The target is PhoP, the alkaline phosphatase synthesis transcriptional regulatory protein of Bythopirellula polymerisocia.

Target sequence, possibly a single domain of the protein: MSAGMIAVIDDNESWIEAVKDVLANEGFEVCSATNEDQAIEILDTVRPQLIILDVHIPGARGLRLISDFRGRDRTTPILVVSSDDRSLVRNQAMSNGASGFLQKPIPSQILLRAVRRYVQPGSGEQGDSLSPCSRLNPSVN

Starting minibinder, 65 residues: MSPKEKRRRDRRRLLAYATRAIRRGLAAGTPEDEVLAEVLAVVRREGWDVDGAVFDFHAKWAALQ

Co-folded model of the target and the binder:
Amino acid sequence: MSAGMIAVIDDNESWIEAVKDVLANEGFEVCSATNEDQAIEILDTVRPQLIILDVHIPGARGLRLISDFRGRDRTTPILVVSSDDRSLVRNQAMSNGASGFLQKPIPSQILLRAVRRYVQPGSGEQGDSLSPCSRLNPSVN
Amino acid sequence: MSPKEKRRRDRRRLLAYATRAIRRGLAAGTPEDEVLAEVLAVVRREGWDVDGAVFDFHAKWAALQ
């Protein structure tokens, strides 16, 4: 059973690995990026149904990355994750176009609940869109 | 050892410890947050990644219910 494509953008590779395992076990397909250049490549070549984004990745300018993504794609939900618990950070993320905000560390059930608000199981609908993650992002393996 | 191999070894060790701690806690009726605190004390002592560990702990807790 296939589910929609999720892009996970975060430089914490241990966290990415754990998240990929949980999401894959629930039937979601996952691409990942650990820096801004890889993130832009995903957005240019993959049409994810949800973007999970940590704004503290190398090469990114914090919350401006959200606005940059919105300049490229106005509709894909962006779920921001951050260790920063200040309300200013949350408010700025939402103002820049984020769809939601979760503070790290995140229990897996909380992330899954948030993901399911945006991506339905089996919503990798119609096979007319290709998923080039394995070709363009080898960390998907 | 490469950094990737170290992360995989560390995660394997975390999952093994968390699994044992969770099973003991469930058998004893220990609250989830107390079992998590025990596991996180190990995570911090070993220098393992906290964000990944919390994520893995809760996934394992749900699976072993």

The site includes the target's Asn12, a helical stretch from Glu13 to Val22, the loop from Lys104 to Pro107, and helical residues Ser108, Gln109, Leu111, Pro138 and Ser139. The binder faces it with helices 1 and 3 and a loop. All structures and binding effects here are computed predictions, not laboratory measurements. Each mutant is made from and compared with the best design so far, called the template.

Problem. His58, in binder helix 3, rests against the target's Pro107. What does H58Y do?

Solution. Predicted affinity is much lower, and the mutant has no reliable placement on the target. The original contact does not explain why another ring fares so poorly.

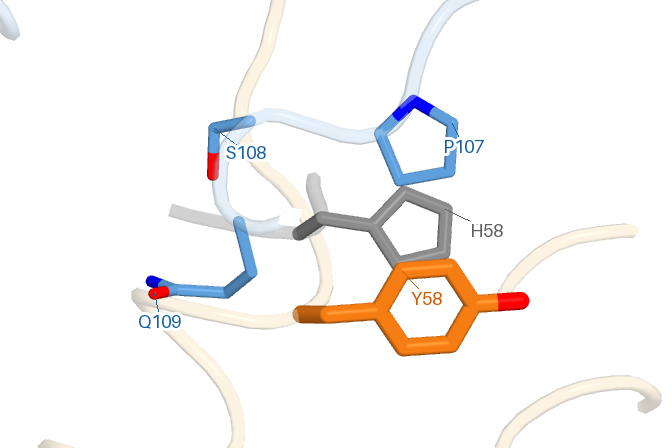
H58Y overlaid on the template's pose, with the old side chain gray, the new one orange, and target residues Pro107, Ser108 and Gln109 blue. The close-ups each come from a single predicted structure, whose polar contacts are dashed; the text counts only contacts that most of the models share.

Problem. H58S trades the same histidine beside the target's Pro107 for a small polar residue. How does it fare?

Solution. The edit is expected to hurt greatly. No convincing complex emerges, perhaps because serine is too short to cover the proline.

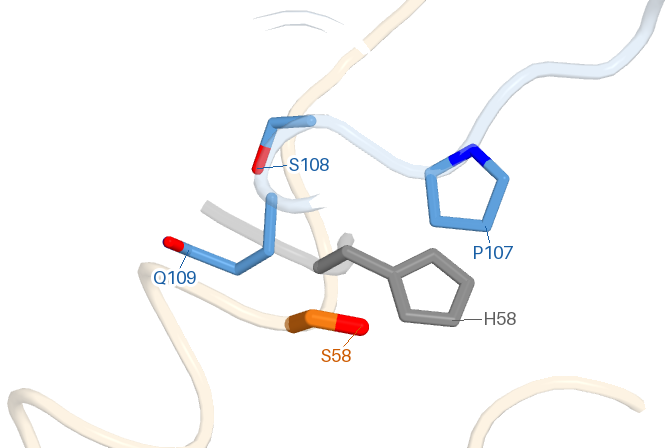
H58S on the template's pose, near target Pro107, Ser108 and Gln109.

Problem. Phe55, in binder helix 3, contacts the target's Ala18, Val19, Val22, Pro107, Ser108 and Leu111. What follows from F55Y?

Solution. It is expected to reduce affinity sharply, and the binding geometry becomes uncertain. This pocket is mostly nonpolar, so the added hydroxyl probably crowds it or is buried without a partner.

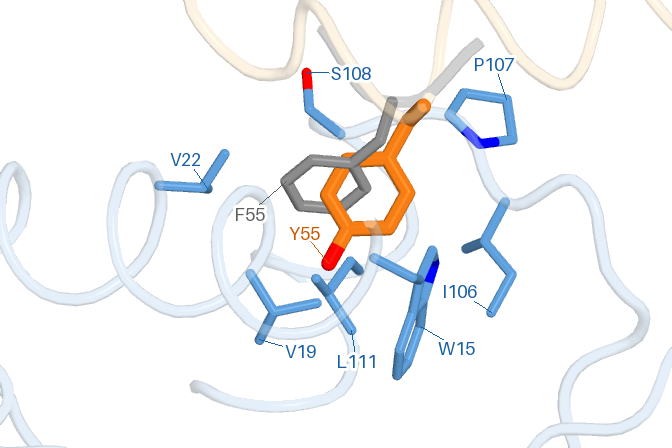
F55Y among target Val19, Val22, Pro107 and Leu111.

Problem. Asp56, in binder helix 3, only grazes the target's Ala18. What is the effect of D56V?

Solution. Predicted affinity is lower, with no dependable pose. Valine's branching near the backbone suits helices poorly, which may contribute.

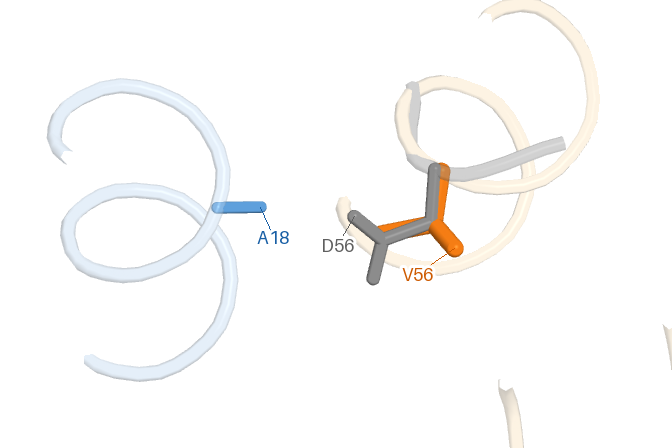
D56V beside target Ala18.

Problem. D56Y+H58Y replaces both the aspartate near the target's Ala18 and the histidine on its Pro107. How does the pair compare with the template?

Solution. The pair is expected to enhance affinity, and this mutant becomes the template. Binder Tyr56 lies against the target's Ala18 and Asp21 and hydrogen-bonds to Asp21, while binder Tyr58 meets the target's Pro107 and Gln109. Binder Arg11 loses contact with target Ala18. Since H58Y alone fares badly, D56Y makes the difference when Tyr58 is present, plausibly by adding an anchor. Whether it would help alone is untested.

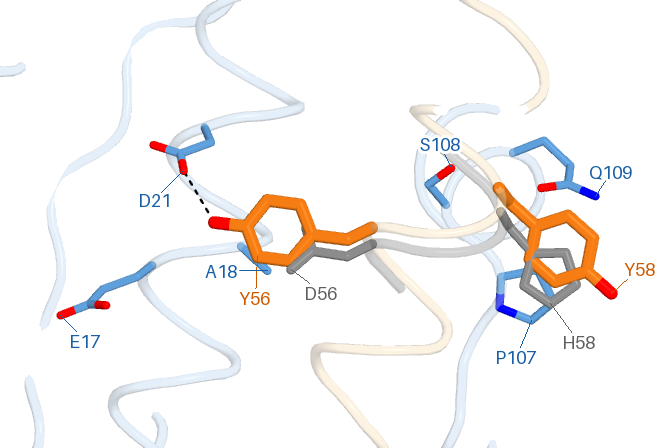
D56Y+H58Y with target Ala18, Asp21, Pro107 and Gln109.

Problem. Binder Tyr58 now touches the target's Pro107 and Gln109. What happens when Y58F removes its hydroxyl?

Solution. Predicted affinity is far lower, and the binder cannot be placed with confidence. The hydroxyl seems to matter, although the template shows no hydrogen bond from it to the target that would explain this.

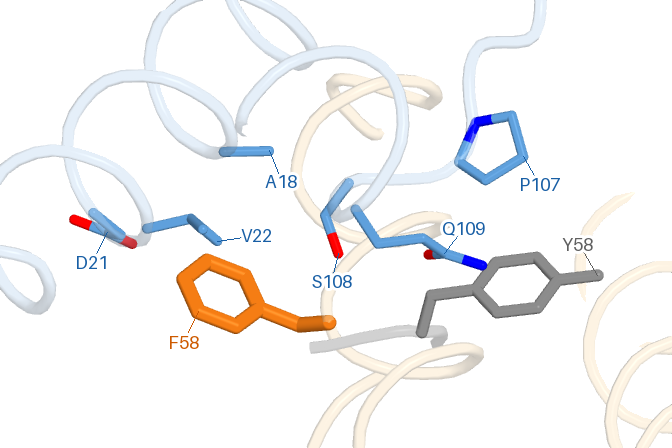
Y58F on the template's pose, with target residues including Pro107, Ser108 and Gln109.

Problem. Arg7, in binder helix 1, leans on the target's Glu13 and forms salt bridges with Glu13 and Glu17. What does R7E do?

Solution. This edit is expected to hurt severely. The salt bridges disappear and the new glutamate sits close to the target's Glu13, so repulsion probably replaces attraction.

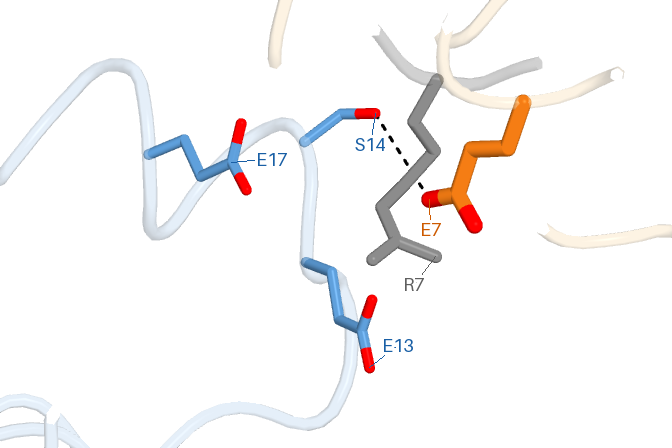
R7E facing target Glu13, Ser14 and Glu17.

Problem. R7S puts a small neutral residue in place of the arginine that pairs with the target's Glu13 and Glu17. What is the result?

Solution. Predicted affinity is lower, though the loss is smaller than with R7E. Binder Ser7 hydrogen-bonds to target Ser14. Elsewhere, binder Arg11 gains packing against target Glu17, and binder Phe55 loses it against target Pro107. The order of positive, then neutral, then negative suggests that charge governs this position.

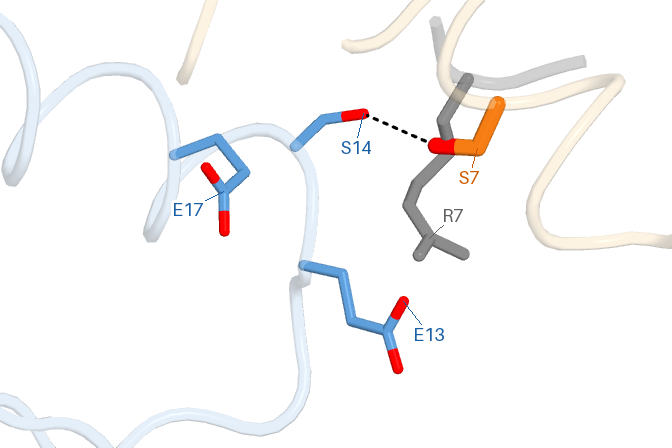
R7S near target Glu13, Ser14 and Glu17.

Problem. Y58Q exchanges the binder ring lying on the target's Pro107 and Gln109 for a flexible amide. How does this mutant fare?

Solution. It is expected to reduce affinity greatly and yields no trustworthy pose. Taken with Y58F, this suggests that the template needs both ring and hydroxyl at position 58.

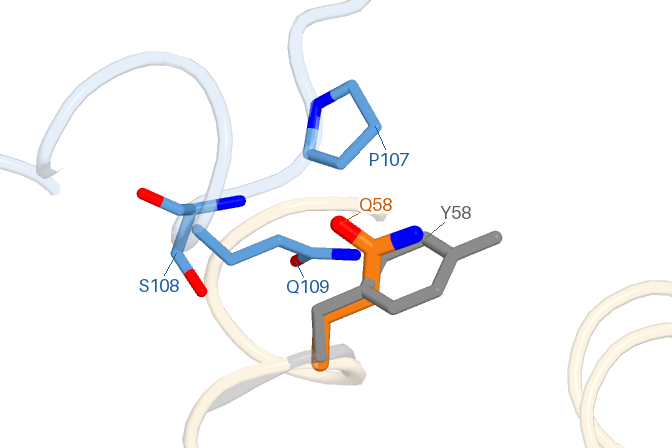
Y58Q on the template's pose, beside target Pro107, Ser108 and Gln109.

Problem. Asp51, in binder helix 3, sits against the target's Trp15, Lys104 and Pro105. What comes of D51H?

Solution. Predicted affinity is about the same, so the template stays. Histidine keeps the same neighbors, suggesting that a negative charge is dispensable here despite the nearby lysine.

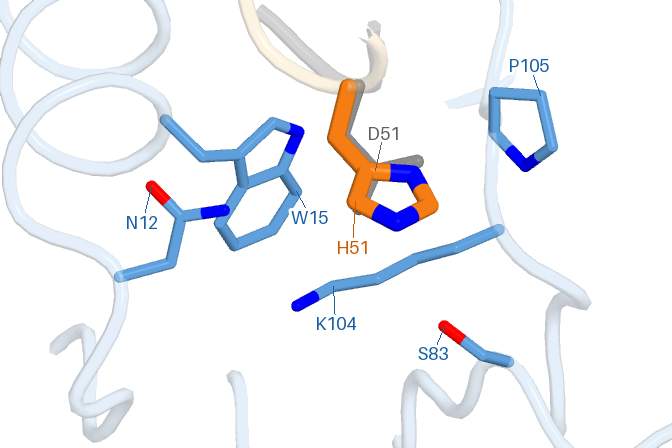
D51H with target Trp15, Lys104 and Pro105.

Problem. D51N turns that aspartate, beside the target's Trp15, Lys104 and Pro105, into its amide. What is the effect?

Solution. Little change in affinity is expected, and the edit is not kept. Binder Asn51 retains target Lys104 and Pro105 but leaves Trp15, which binder Phe55 now touches. The position appears tolerant of these polar replacements.

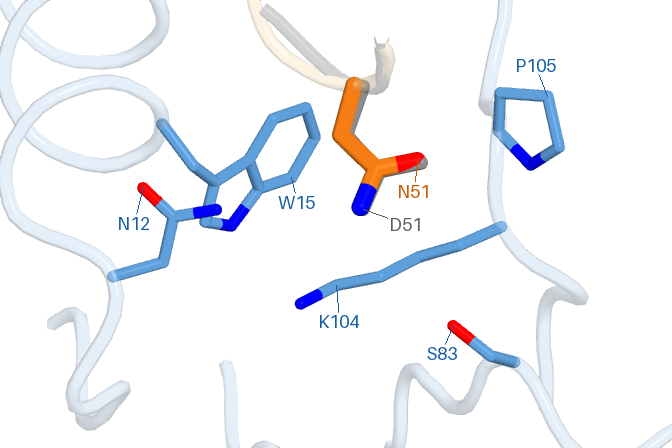
D51N near target Trp15, Lys104 and Pro105.

Problem. Asp49, in the binder loop before helix 3, hydrogen-bonds to the target's Asn12 and touches its Ser14. What does D49V do?

Solution. A large drop in affinity is predicted, with no settled binding arrangement. A valine side chain cannot accept the hydrogen bond, which is a likely cause.

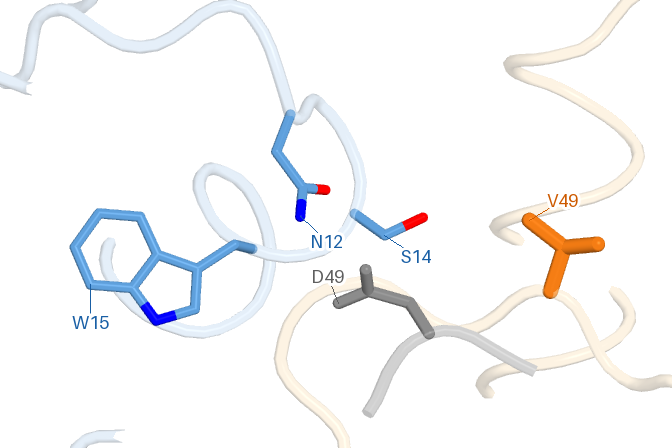
D49V on the template's pose, near target Asn12, Ser14 and Trp15.

Problem. Binder Tyr56 contacts the target's Ala18 and Asp21, hydrogen-bonding to the latter. How does Y56E compare?

Solution. It is expected to hurt badly, and no reliable complex is found. Glutamate removes the ring and the hydrogen-bond donor, and its charge probably repels the target's Asp21.

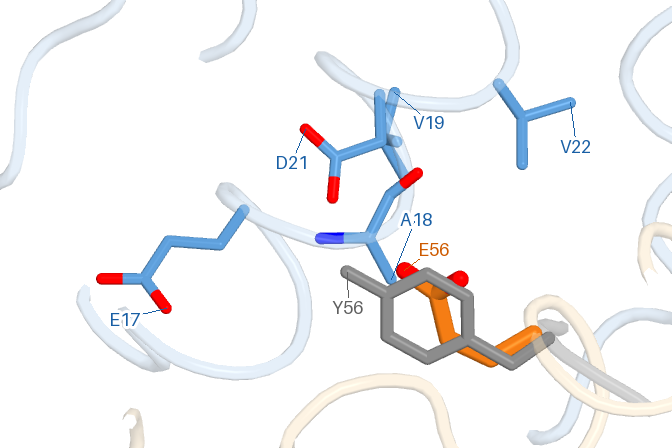
Y56E on the template's pose, facing target Ala18, Asp21 and Val22.

Problem. Arg11, in binder helix 1, forms a salt bridge with target Asp21, while binder Phe55 fills the pocket around target Val19, Val22 and Leu111. What follows from R11L+F55Y?

Solution. Predicted affinity is much lower, and the pose is uncertain. Leucine cannot form the salt bridge, but F55Y alone is already very damaging in the starting design, so the share due to R11L is unknown.

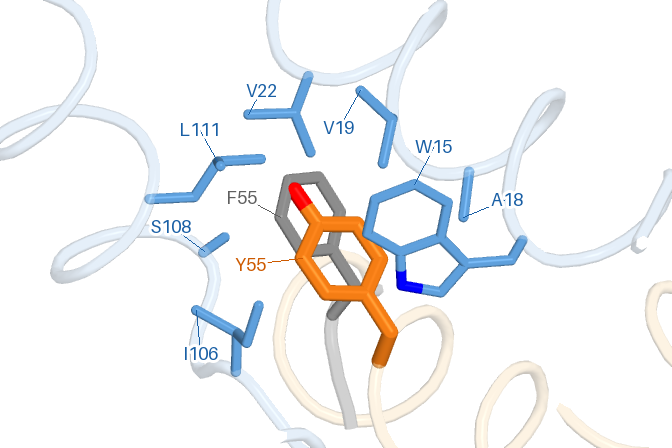
The F55Y edit of R11L+F55Y, among target Val19, Val22 and Leu111.

Problem. D49E lengthens the binder loop residue that meets the target's Asn12 and Ser14, keeping its charge. What happens?

Solution. The edit is expected to reduce affinity steeply, leaving no credible placement. Charge alone is evidently insufficient. With D49V, this suggests that the loop needs a hydrogen-bond acceptor at aspartate's particular reach.

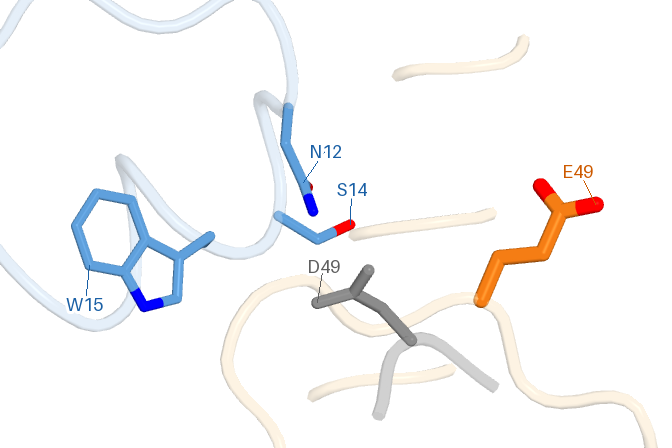
D49E on the template's pose, beside target Asn12, Ser14 and Trp15.

Problem. Ala62, in binder helix 3, has no consistent contact with the target. What is the effect of A62E?

Solution. Predicted affinity is higher, and the mutant becomes the template. Binder Glu62 only brushes the target's Gln109, so direct contacts do not explain the gain.

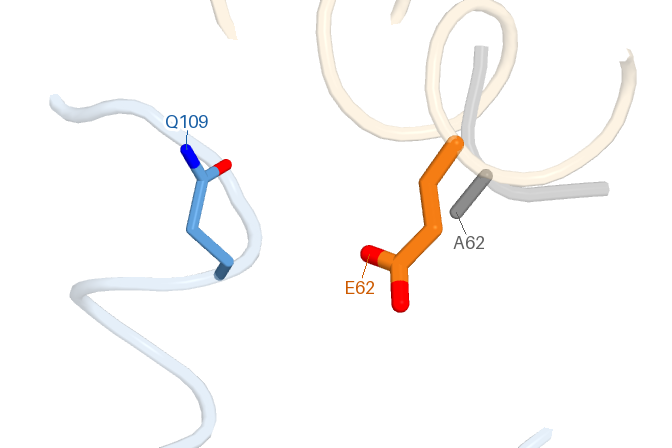
A62E near target Gln109.

Problem. Gly52, in binder helix 3, makes only glancing contact with the target's Trp15 and Ala18. What does G52Q do?

Solution. It is expected to help greatly and is carried into the template. Binder Gln52 rests on the target's Ser14 and hydrogen-bonds to its backbone. Binder Val54 also gains contact with target Pro107, and binder Tyr56 with target Val22. Glutamine probably bridges a gap, and replacing flexible glycine may steady the helix as well.

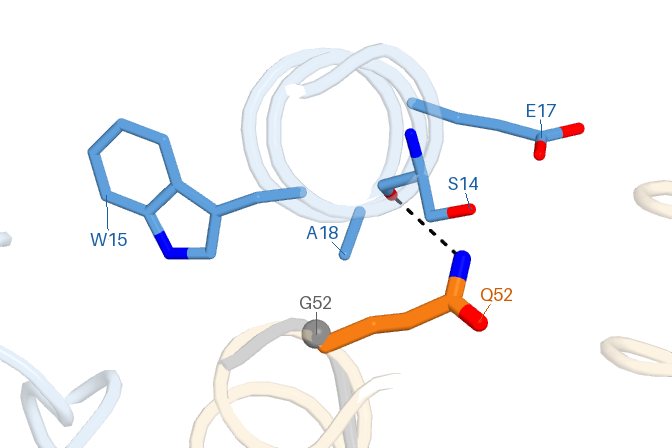
G52Q with target Ser14, Trp15, Glu17 and Ala18.

Problem. Binder Gln52 touches the target's Ser14 and bonds to its backbone. How does Q52E, nearly identical in shape, fare?

Solution. Predicted affinity is lower. Glutamate still touches target Ser14 but loses the hydrogen bond, and binder Tyr56 leaves target Val22. The likely reason is that an amide can donate a hydrogen bond to a backbone carbonyl, whereas a carboxylate cannot.

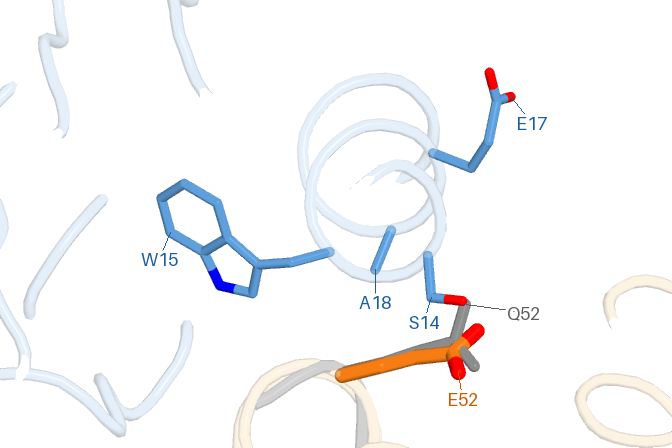
Q52E beside target Ser14, Trp15, Glu17 and Ala18.

Problem. Lys4, in binder helix 1, skims the target's Pro138 and Ser139. What comes of K4W?

Solution. Predicted affinity is essentially unchanged, and the template is retained. Binder Trp4 scarcely reaches target Ser139, and binder Val54 loses contact with target Pro107. The position seems too peripheral for a large ring to add much.

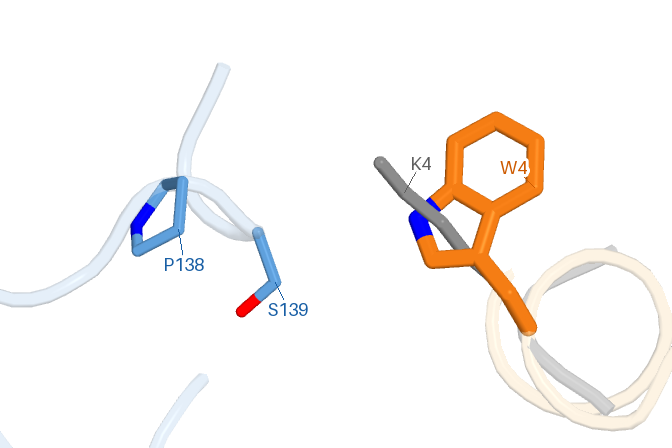
K4W near target Pro138 and Ser139.

The best design overall carries G52Q+D56Y+H58Y+A62E. Its predicted affinity is far higher than that of the starting design, and its interface is modelled with confidence.

Final sequence: MSPKEKRRRDRRRLLAYATRAIRRGLAAGTPEDEVLAEVLAVVRREGWDVDQAVFYFYAKWEALQ

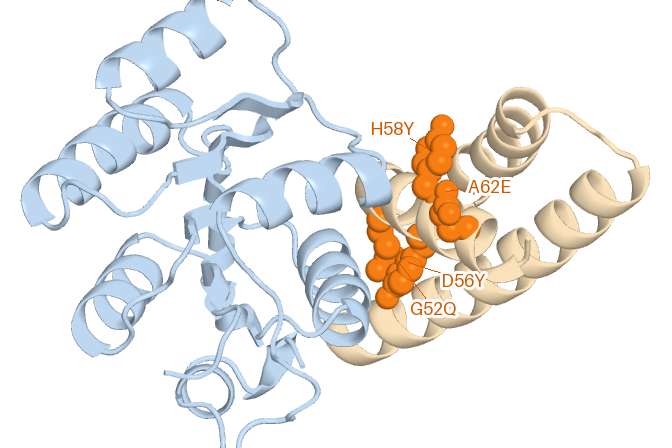
The final complex, with the target pale blue, the binder pale orange, and side chains that differ from the start as orange spheres.

Against this target, the predictions favor an aromatic core on binder helix 3. Phe55 fills the nonpolar pocket around the target's Val19, Val22 and Leu111. Beside it, binder Tyr56 supplies a ring and a hydrogen bond to target Asp21, while binder Tyr58 covers target Pro107 and Gln109, though it is favored only alongside Tyr56.

Around that core, they favor precise polar partners on the binder: Gln52 for the backbone of target Ser14, Asp49 for target Asn12, and positive Arg7 for target Glu13. Binder Arg11 pairs with target Glu17 and Asp21, but is never edited alone. Binder Glu62 is favored for unclear reasons, and positions 4 and 51 tolerate the replacements tried.

On the binder, the predictions argue against a hydroxyl on the ring at 55, acidic residues at 7, 52 or 56, serine at 7, valine at 56, valine or glutamate at 49, and removing either the ring or the hydroxyl from Tyr58 once Tyr56 is in place.